Reading the interface between a nanobody and B-cell lymphoma/leukemia 10

The target is B-cell lymphoma/leukemia 10 from Boreoeutheria, possibly a single domain of it: MEPTALSLTEEDLTEVKKDALENLRVYLCEKIIAERHFDHLRAKKILSREDTEEISCRTSSRKRAGKLLDYLQENPKGLDTLVESIRREKTQNFLIQKITDEVLKLRNIKLEHLKGKAS

The starting binder is a nanobody (VHH): EVQLVESGGGLVQPGGSLTLSCAASGSSFSSYNMAWYRQAPGKKRELVAEIFSELLIIYMDSVKGRFTISRDNAKNSVYLQMNSLRAEDTAVYYCAAISYSRDYGRPDHWGQGTLVTVSS

A model of the two together, with the target as the first chain:
């Protein structure tokens, strides 16, 4: 028996996180310094060594951040692990609130949509 | 403004379990990210667990798999379930509320703390 319309499935939660990264893409590409997160993301097996080399080859900080987000969007644990890395790095903790607000907003929209479908 | 009151601390044997509770009063509880910190004698206060939402939770490495943070927005409460306790978990545990509206993630509000002692 699957969760009812009163709660999100694992698929729904993954979609919310993916959509949050996409909605915040312009903002995050401006703010994230991709290289600062490589060690943590590799340690948690979100990125391989080859992935970090591919990201590093981009010619601007914005393009490196964009490529990083591409990898994170395709990993169900990507967003969570990025948030862990931001918290550990400490200099851009303001991003955590921005991300949290977007996830909550999209979660609430998704719940309202499912409530309408279930009726 | 939110005001935070911890409870549930006490003396427990190694391997034991304890549940800490944090009751929040005041407005806007649901708009804060909530955390538990701890401070052992002579050490810096350190983050134990932080809950941004049910989807976004952080634990310090040494407590992963043993501690579980949760929140109940209807009851304005945050909990820390501590299992498989060790002597190094002995500390004063603080509930904290964080808005992240600033350039650094220092908590905006702290509770008074509750002592957890893990000893034979």

The site is mostly helical. It offers hydrophobic target residues, including L13, L79, V83, I96, I99, V103 and L104, alongside charged ones such as K17, K44, E84, R87 and R107, and a loop from K90 to Q92. Numbering runs sequentially along each chain and follows no antibody scheme.

Every structure and every effect on binding described here comes from computation, and none from experiment. Each trial alters the best design so far, called the parent sequence, and is judged against it.

Trial 1 changes L to F at position 56, in the binder's CDR2 loop, and Y to P at position 100, in CDR3. The starting design cannot be placed reliably on the target, so the old residues have no contacts to describe. The pair is a probable improvement in predicted binding, and both substitutions enter the parent sequence. F56 lies against target K17, L79, D80, V83, I99, T100 and V103, while P100 rests on target Q97. The aromatic ring may suit this largely hydrophobic patch, and proline may stiffen CDR3, but their effects cannot be separated.

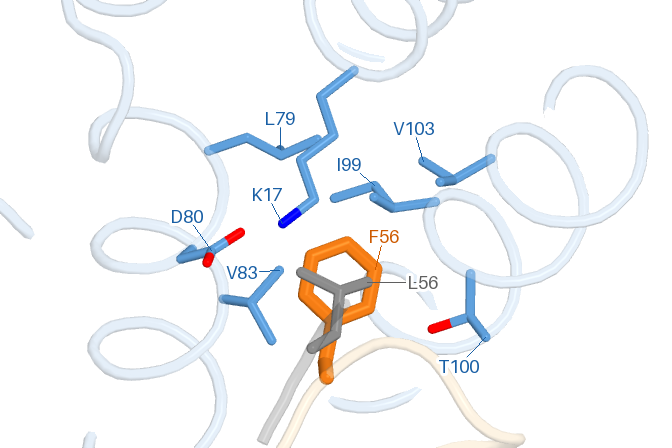
L to F at binder position 56, with the old side chain in gray, the new one in orange, and target K17, L79, D80, V83, I99, T100 and V103 in blue. Only one of the repeated predictions is pictured each time, with dashes for its possible hydrogen bonds; a bond that most other predictions lack is treated as absent in the text.

Trial 2 changes Y to D at position 104 in CDR3, where the tyrosine only grazes target K90, T91 and N93. According to the prediction, this makes the binder better at holding the target, and D104 is carried forward. The aspartate itself just brushes target R87, K90 and N93. Elsewhere, binder Y37 gains a hydrogen bond to target R87, and binder L47 and E50 settle against the same arginine. Binder N33 loses its hydrogen bond to target Q97, and binder L55 leaves target T100 and V103. A small acidic residue plausibly suits this basic neighbourhood and lets the binder resettle around R87.

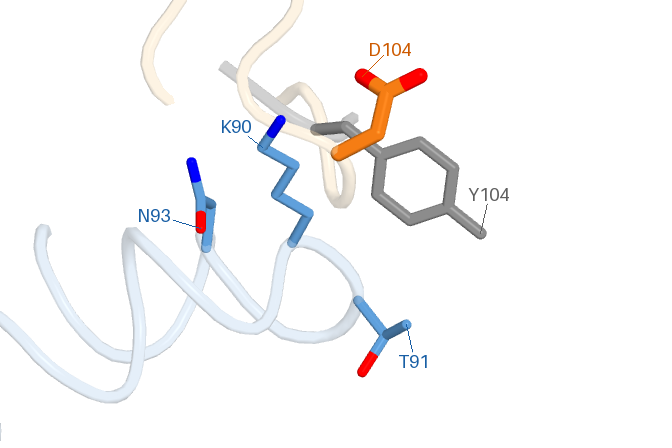
Y to D at binder position 104, beside target K90, T91 and N93.

Trial 3 changes E to S at position 54 and F to L at position 56. E54 forms a salt bridge with target R107, and F56 covers target L79, V83, I99, T100 and V103. With the binder so modified, its predicted affinity falls sharply, and the parent sequence stands. No dependable bound arrangement emerges. Losing the charge pair is a plausible cause, though this trial cannot divide the blame.

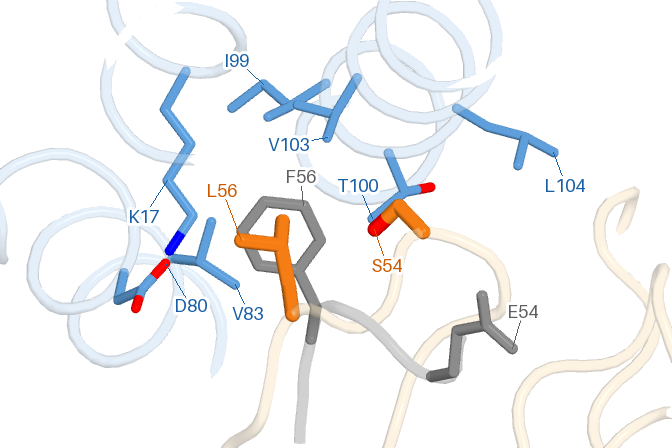
E to S at binder position 54 and F to L at position 56, with target K17, D80, V83, I99, T100, V103 and L104.

Trial 4 changes I to L at position 58 in CDR2 and D to S at position 104. I58 sits against target V83, E84 and R87, while D104 skims target R87, K90 and N93. On this pair, modelled binding suffers, and neither substitution is kept. L58 retains target E84 and R87 but loses V83, and S104 makes the same faint contacts as the aspartate. Either the altered branching or the loss of negative charge near basic residues could be responsible.

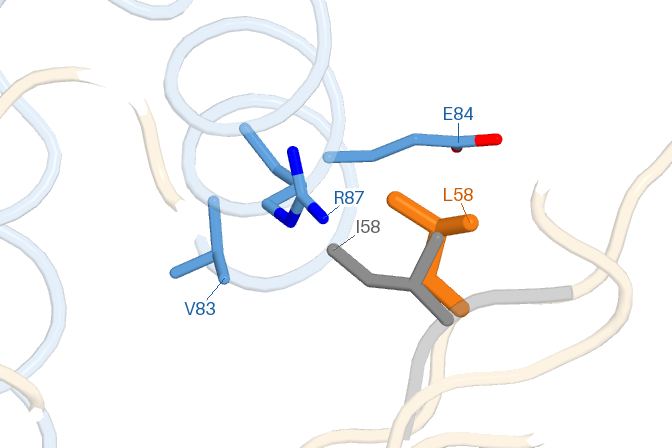
I to L at binder position 58, beside target V83, E84 and R87.

Trial 5 changes D to L at position 103 in CDR3. The aspartate leans on target F94, and its backbone is hydrogen bonded to the backbone of target N93. Under this variant, interaction with the target is expected to be strongly disfavoured, so D103 stays. The binder can no longer be positioned with confidence. Leucine has the same backbone groups, so the contacts alone do not explain this. Aspartate often stabilizes turns, and it may hold the loop in the shape that backbone pairing requires.

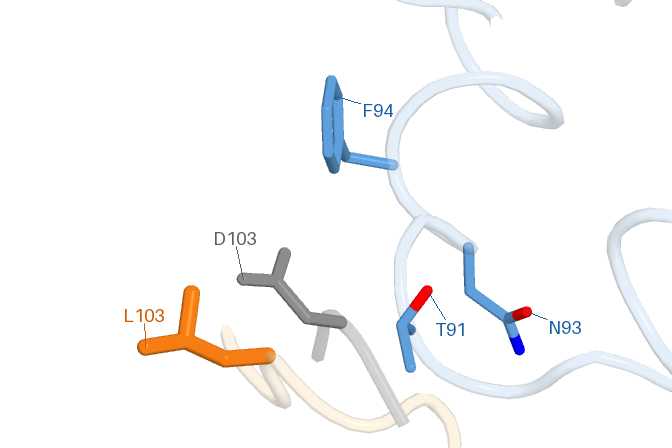
D to L at binder position 103, laid onto the parent's pose near target T91, N93 and F94.

Trial 6 changes E to Y at position 54 and D to Y at position 103. The first acid pairs with target R107, and the second meets target N93 and F94. The computed verdict is a probable impairment, and a large one, leaving the parent sequence as it is. There is no trustworthy complex to inspect. Tyrosine cannot replace the salt bridge and may also disturb CDR3, so either substitution could be enough.

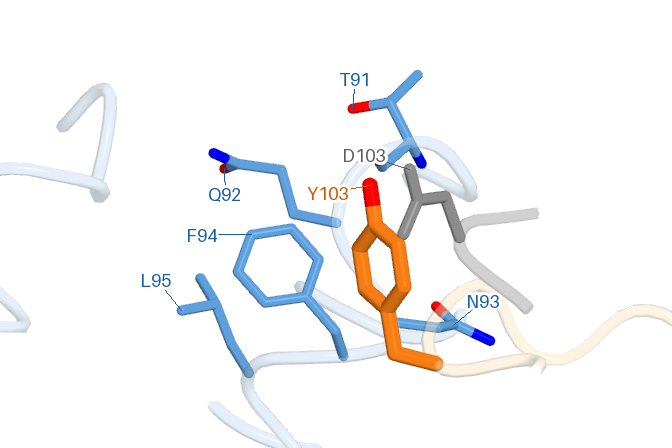
D to Y at binder position 103, superimposed on the parent's pose with target T91 through L95.

Trial 7 changes E to W at position 50 in CDR2 and D to H at position 103. E50 lies along target R87 and forms a salt bridge with it, while D103 contacts target N93 and F94. The prediction has this binder much worse at holding the target, and it is set aside. Its placement is uncertain. Tryptophan puts uncharged bulk where an acid met the arginine, but since replacing D103 alone can be as damaging, the cost at position 50 is unknown.

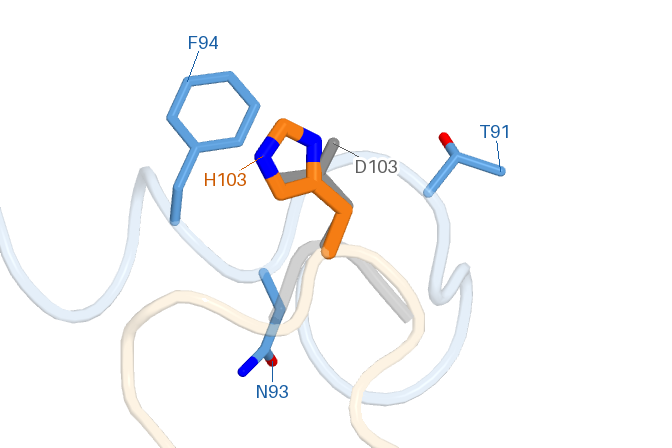
D to H at binder position 103, near target T91, N93 and F94.

Trial 8 changes F to L at position 56 and S to H at position 101 in CDR3. F56 contacts target L79, V83, I99, T100 and V103, whereas S101 has no consistent partner on the target. Through these substitutions, predicted affinity rises greatly, and the variant becomes the parent sequence. L56 keeps target L79, I99 and T100, and its neighbours take up the rest: binder F52 reaches target V83, and binder L55 gains target V103 and a backbone hydrogen bond to target K17. In exchange, L55 gives up target L104, and binder I58 gives up target V83.

The smaller leucine may let CDR2 seat more snugly. H101 also lacks a steady contact but could act through loop shape, so neither substitution earns sole credit. The result does make serine at position 54 the likelier culprit in trial 3.

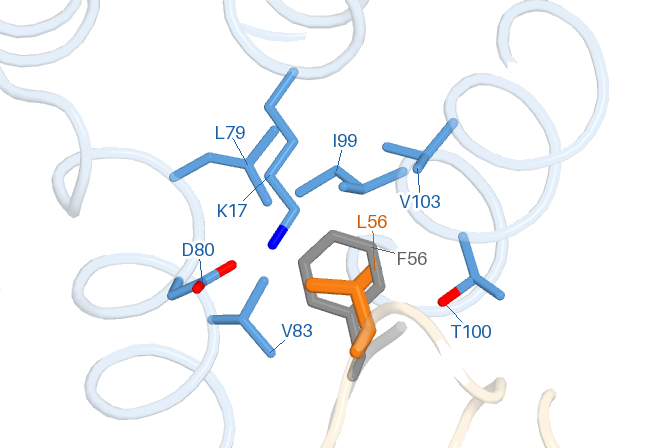
F to L at binder position 56, among target K17, L79, D80, V83, I99, T100 and V103.

Trial 9 changes L to V at position 55 and I to N at position 58. L55 touches target L13, V103 and R107 and bonds through its backbone to K17, while I58 rests on target E84 and R87. Here predicted binding suffers badly, and the parent sequence is retained. V55 keeps only target L13 and the K17 bond, and N58 scarcely reaches its partners. Binder L56 also trades target L79 and I99 for V83. A shorter side chain and a more polar one seem together to loosen CDR2's packing.

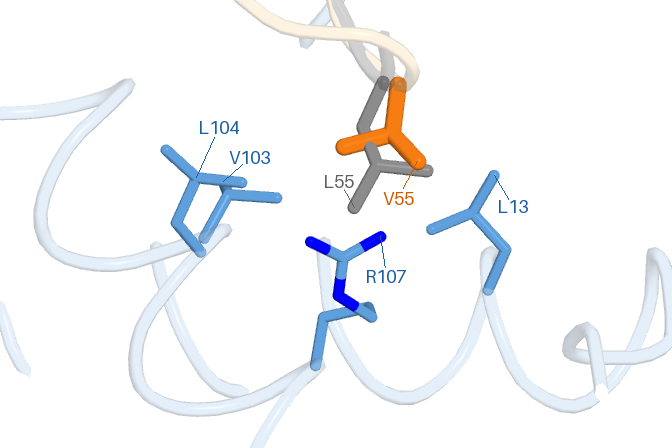
L to V at binder position 55, with target L13, V103, L104 and R107.

Trial 10 changes E to F at position 54, the salt bridge partner of target R107. In this variant, the modelled interaction is heavily disfavoured, and E54 remains. No reliable binding position is found. Because the substitution stands alone, it is the clearest evidence that the glutamate matters. Serine, tyrosine and phenylalanine span a wide range of sizes but all lack its charge, which points to the salt bridge.

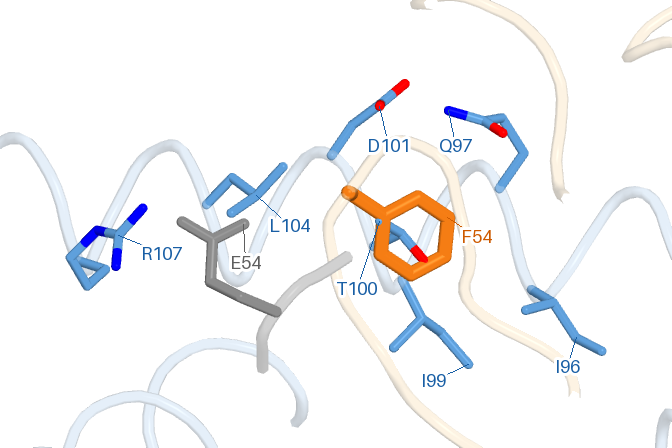
E to F at binder position 54, laid onto the parent's pose with target residues including Q97, T100, L104 and R107.

Trial 11 changes G to E at position 105 in CDR3, where the glycine backbone forms a hydrogen bond with target R87. The effect on computed binding is a probable impairment, so glycine is kept. E105 presses against target R87 and K90 and makes a salt bridge with K90, but the backbone bond is gone. Glycine may permit a close approach or a backbone shape that the new charge pair cannot make up for.

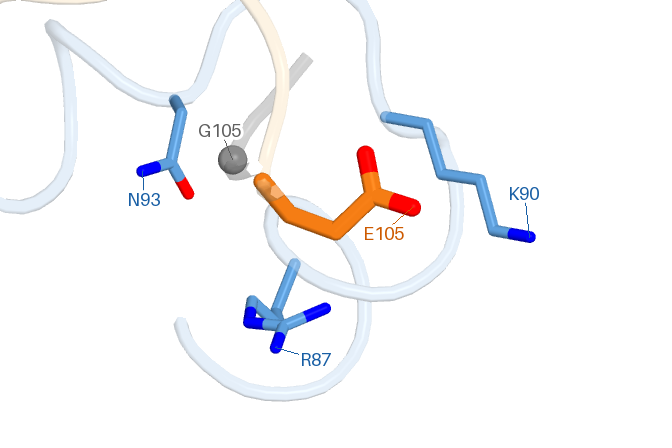
G to E at binder position 105, beside target R87, K90 and N93.

Trial 12 changes L to G at position 55 and G to E at position 105. L55 engages target L13, K17, V103 and R107, and G105 bonds to target R87. By the prediction, the pair leaves the binder far less able to hold the target, and it is dropped. The complex is too uncertain to yield contacts. The loss exceeds that from E105 alone, suggesting that leucine's packing, or its restraint on the loop, matters.

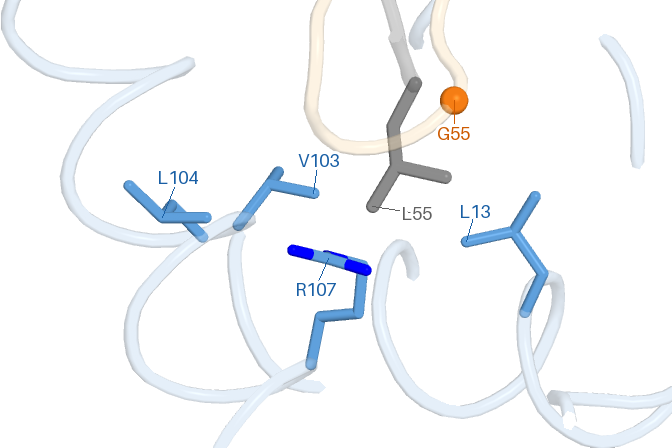
L to G at binder position 55, with target L13, V103, L104 and R107.

Trial 13 changes F to R at position 52 in CDR2 and D to I at position 103. F52 lies on target V83 and I96, while D103 now pairs backbone to backbone with target Q92 and N93 and still touches F94. Expected affinity falls steeply, and the parent sequence is unchanged. The variant has no credible docked arrangement. A charge on hydrophobic surface is probably costly, but the loss of D103 could account for the result by itself.

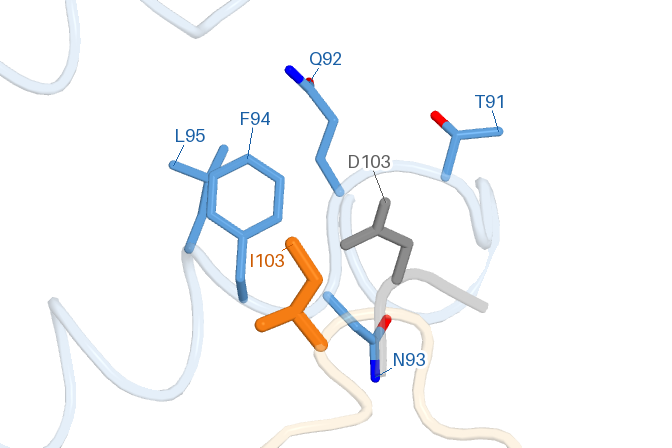
D to I at binder position 103, overlaid on the parent's pose with target T91 through L95.

Trial 14 changes P to I at position 100 and G to E at position 105. P100 rests on target Q97, and G105 has its backbone bond to target R87. With this combination, predicted binding suffers, and neither substitution is adopted. I100 still meets target Q97, E105 lies against target R87 and K90 without a salt bridge, and binder L56 loses target L79. The outcome resembles that of E105 alone, so isoleucine shows no clear rescue or further harm.

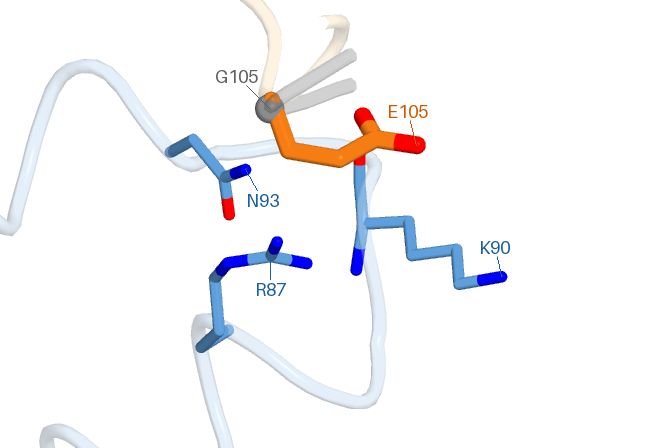
G to E at binder position 105, with target R87, K90 and N93.

Trial 15 changes F to W at position 52 and R to F at position 102 in CDR3. F52 contacts target V83 and I96, and R102 lightly brushes target N93 and F94. Interaction is predicted to be strongly disfavoured, and the parent sequence stands. W52 keeps target I96 but leaves V83 for N93 and Q97, while binder I58 picks up target V83. F102 only grazes target N93. The larger ring may not fit where phenylalanine sits, although position 102 could contribute.

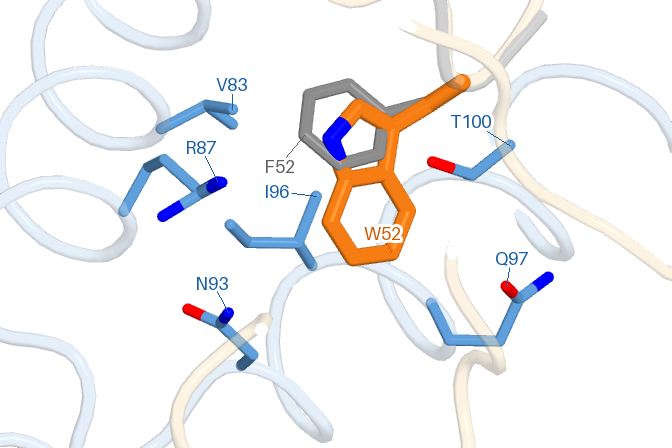
F to W at binder position 52, among target V83, R87, N93, I96, Q97 and T100.

Trial 16 changes L to M at position 56, where leucine contacts target L79, I99 and T100. Modelled affinity holds about steady, and L56 is retained. M56 moves onto target V83, which binder I58 gains and binder F52 loses. Binder N33 recovers its hydrogen bond to target Q97, and binder L55 its contact with target L104. These trades appear to cancel, suggesting that the patch accepts several hydrophobic arrangements.

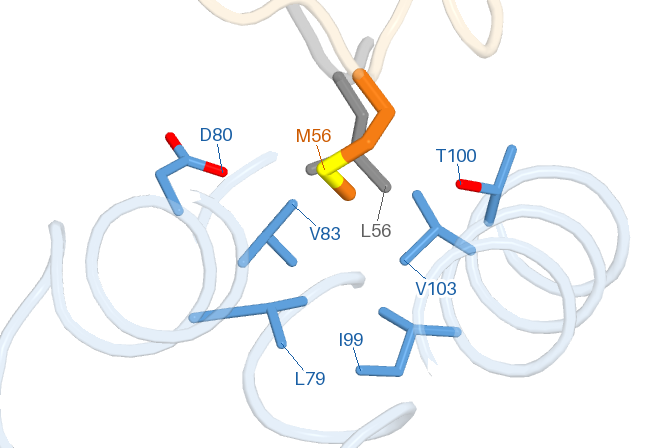
L to M at binder position 56, with target L79, D80, V83, I99, T100 and V103.

The best design overall is the trial 8 variant, predicted to bind far better than the start and with a confidently modelled interface. It carries P100, H101 and D104, with position 56 back at its starting leucine, so all the net differences lie in CDR3.

Its sequence is: EVQLVESGGGLVQPGGSLTLSCAASGSSFSSYNMAWYRQAPGKKRELVAEIFSELLIIYMDSVKGRFTISRDNAKNSVYLQMNSLRAEDTAVYYCAAISPHRDDGRPDHWGQGTLVTVSS

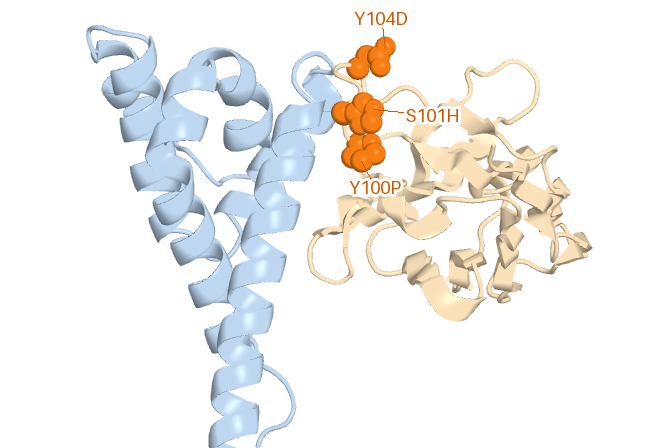
The whole final complex, with the target in pale blue, the binder in pale orange, and side chains that differ from the start as orange spheres.

For this target, the predictions favour a hydrophobic CDR2 flanked by acids. Binder F52, L55, L56 and I58 cover the helical surface, with methionine tolerated at 56, and binder E54 pairs with target R107. Target R87 is a hub, met by binder Y37, L47, E50, I58 and the backbone of G105. In the binder's framework, D61 and K64 form salt bridges with target K44 and E84 respectively, though K64 also sits near the like charge of K44, and neither position is tested.

In CDR3, the predictions favour aspartate at 103, aspartate over tyrosine at 104, and glycine at 105. P100 and H101 accompany gains without being isolated. The clearest things to avoid are hydrophobic replacements for binder E54 or D103 and glutamate at 105. Paired substitutions also argue, less firmly, against shortening position 55, making 58 polar, or adding bulk or charge at 52.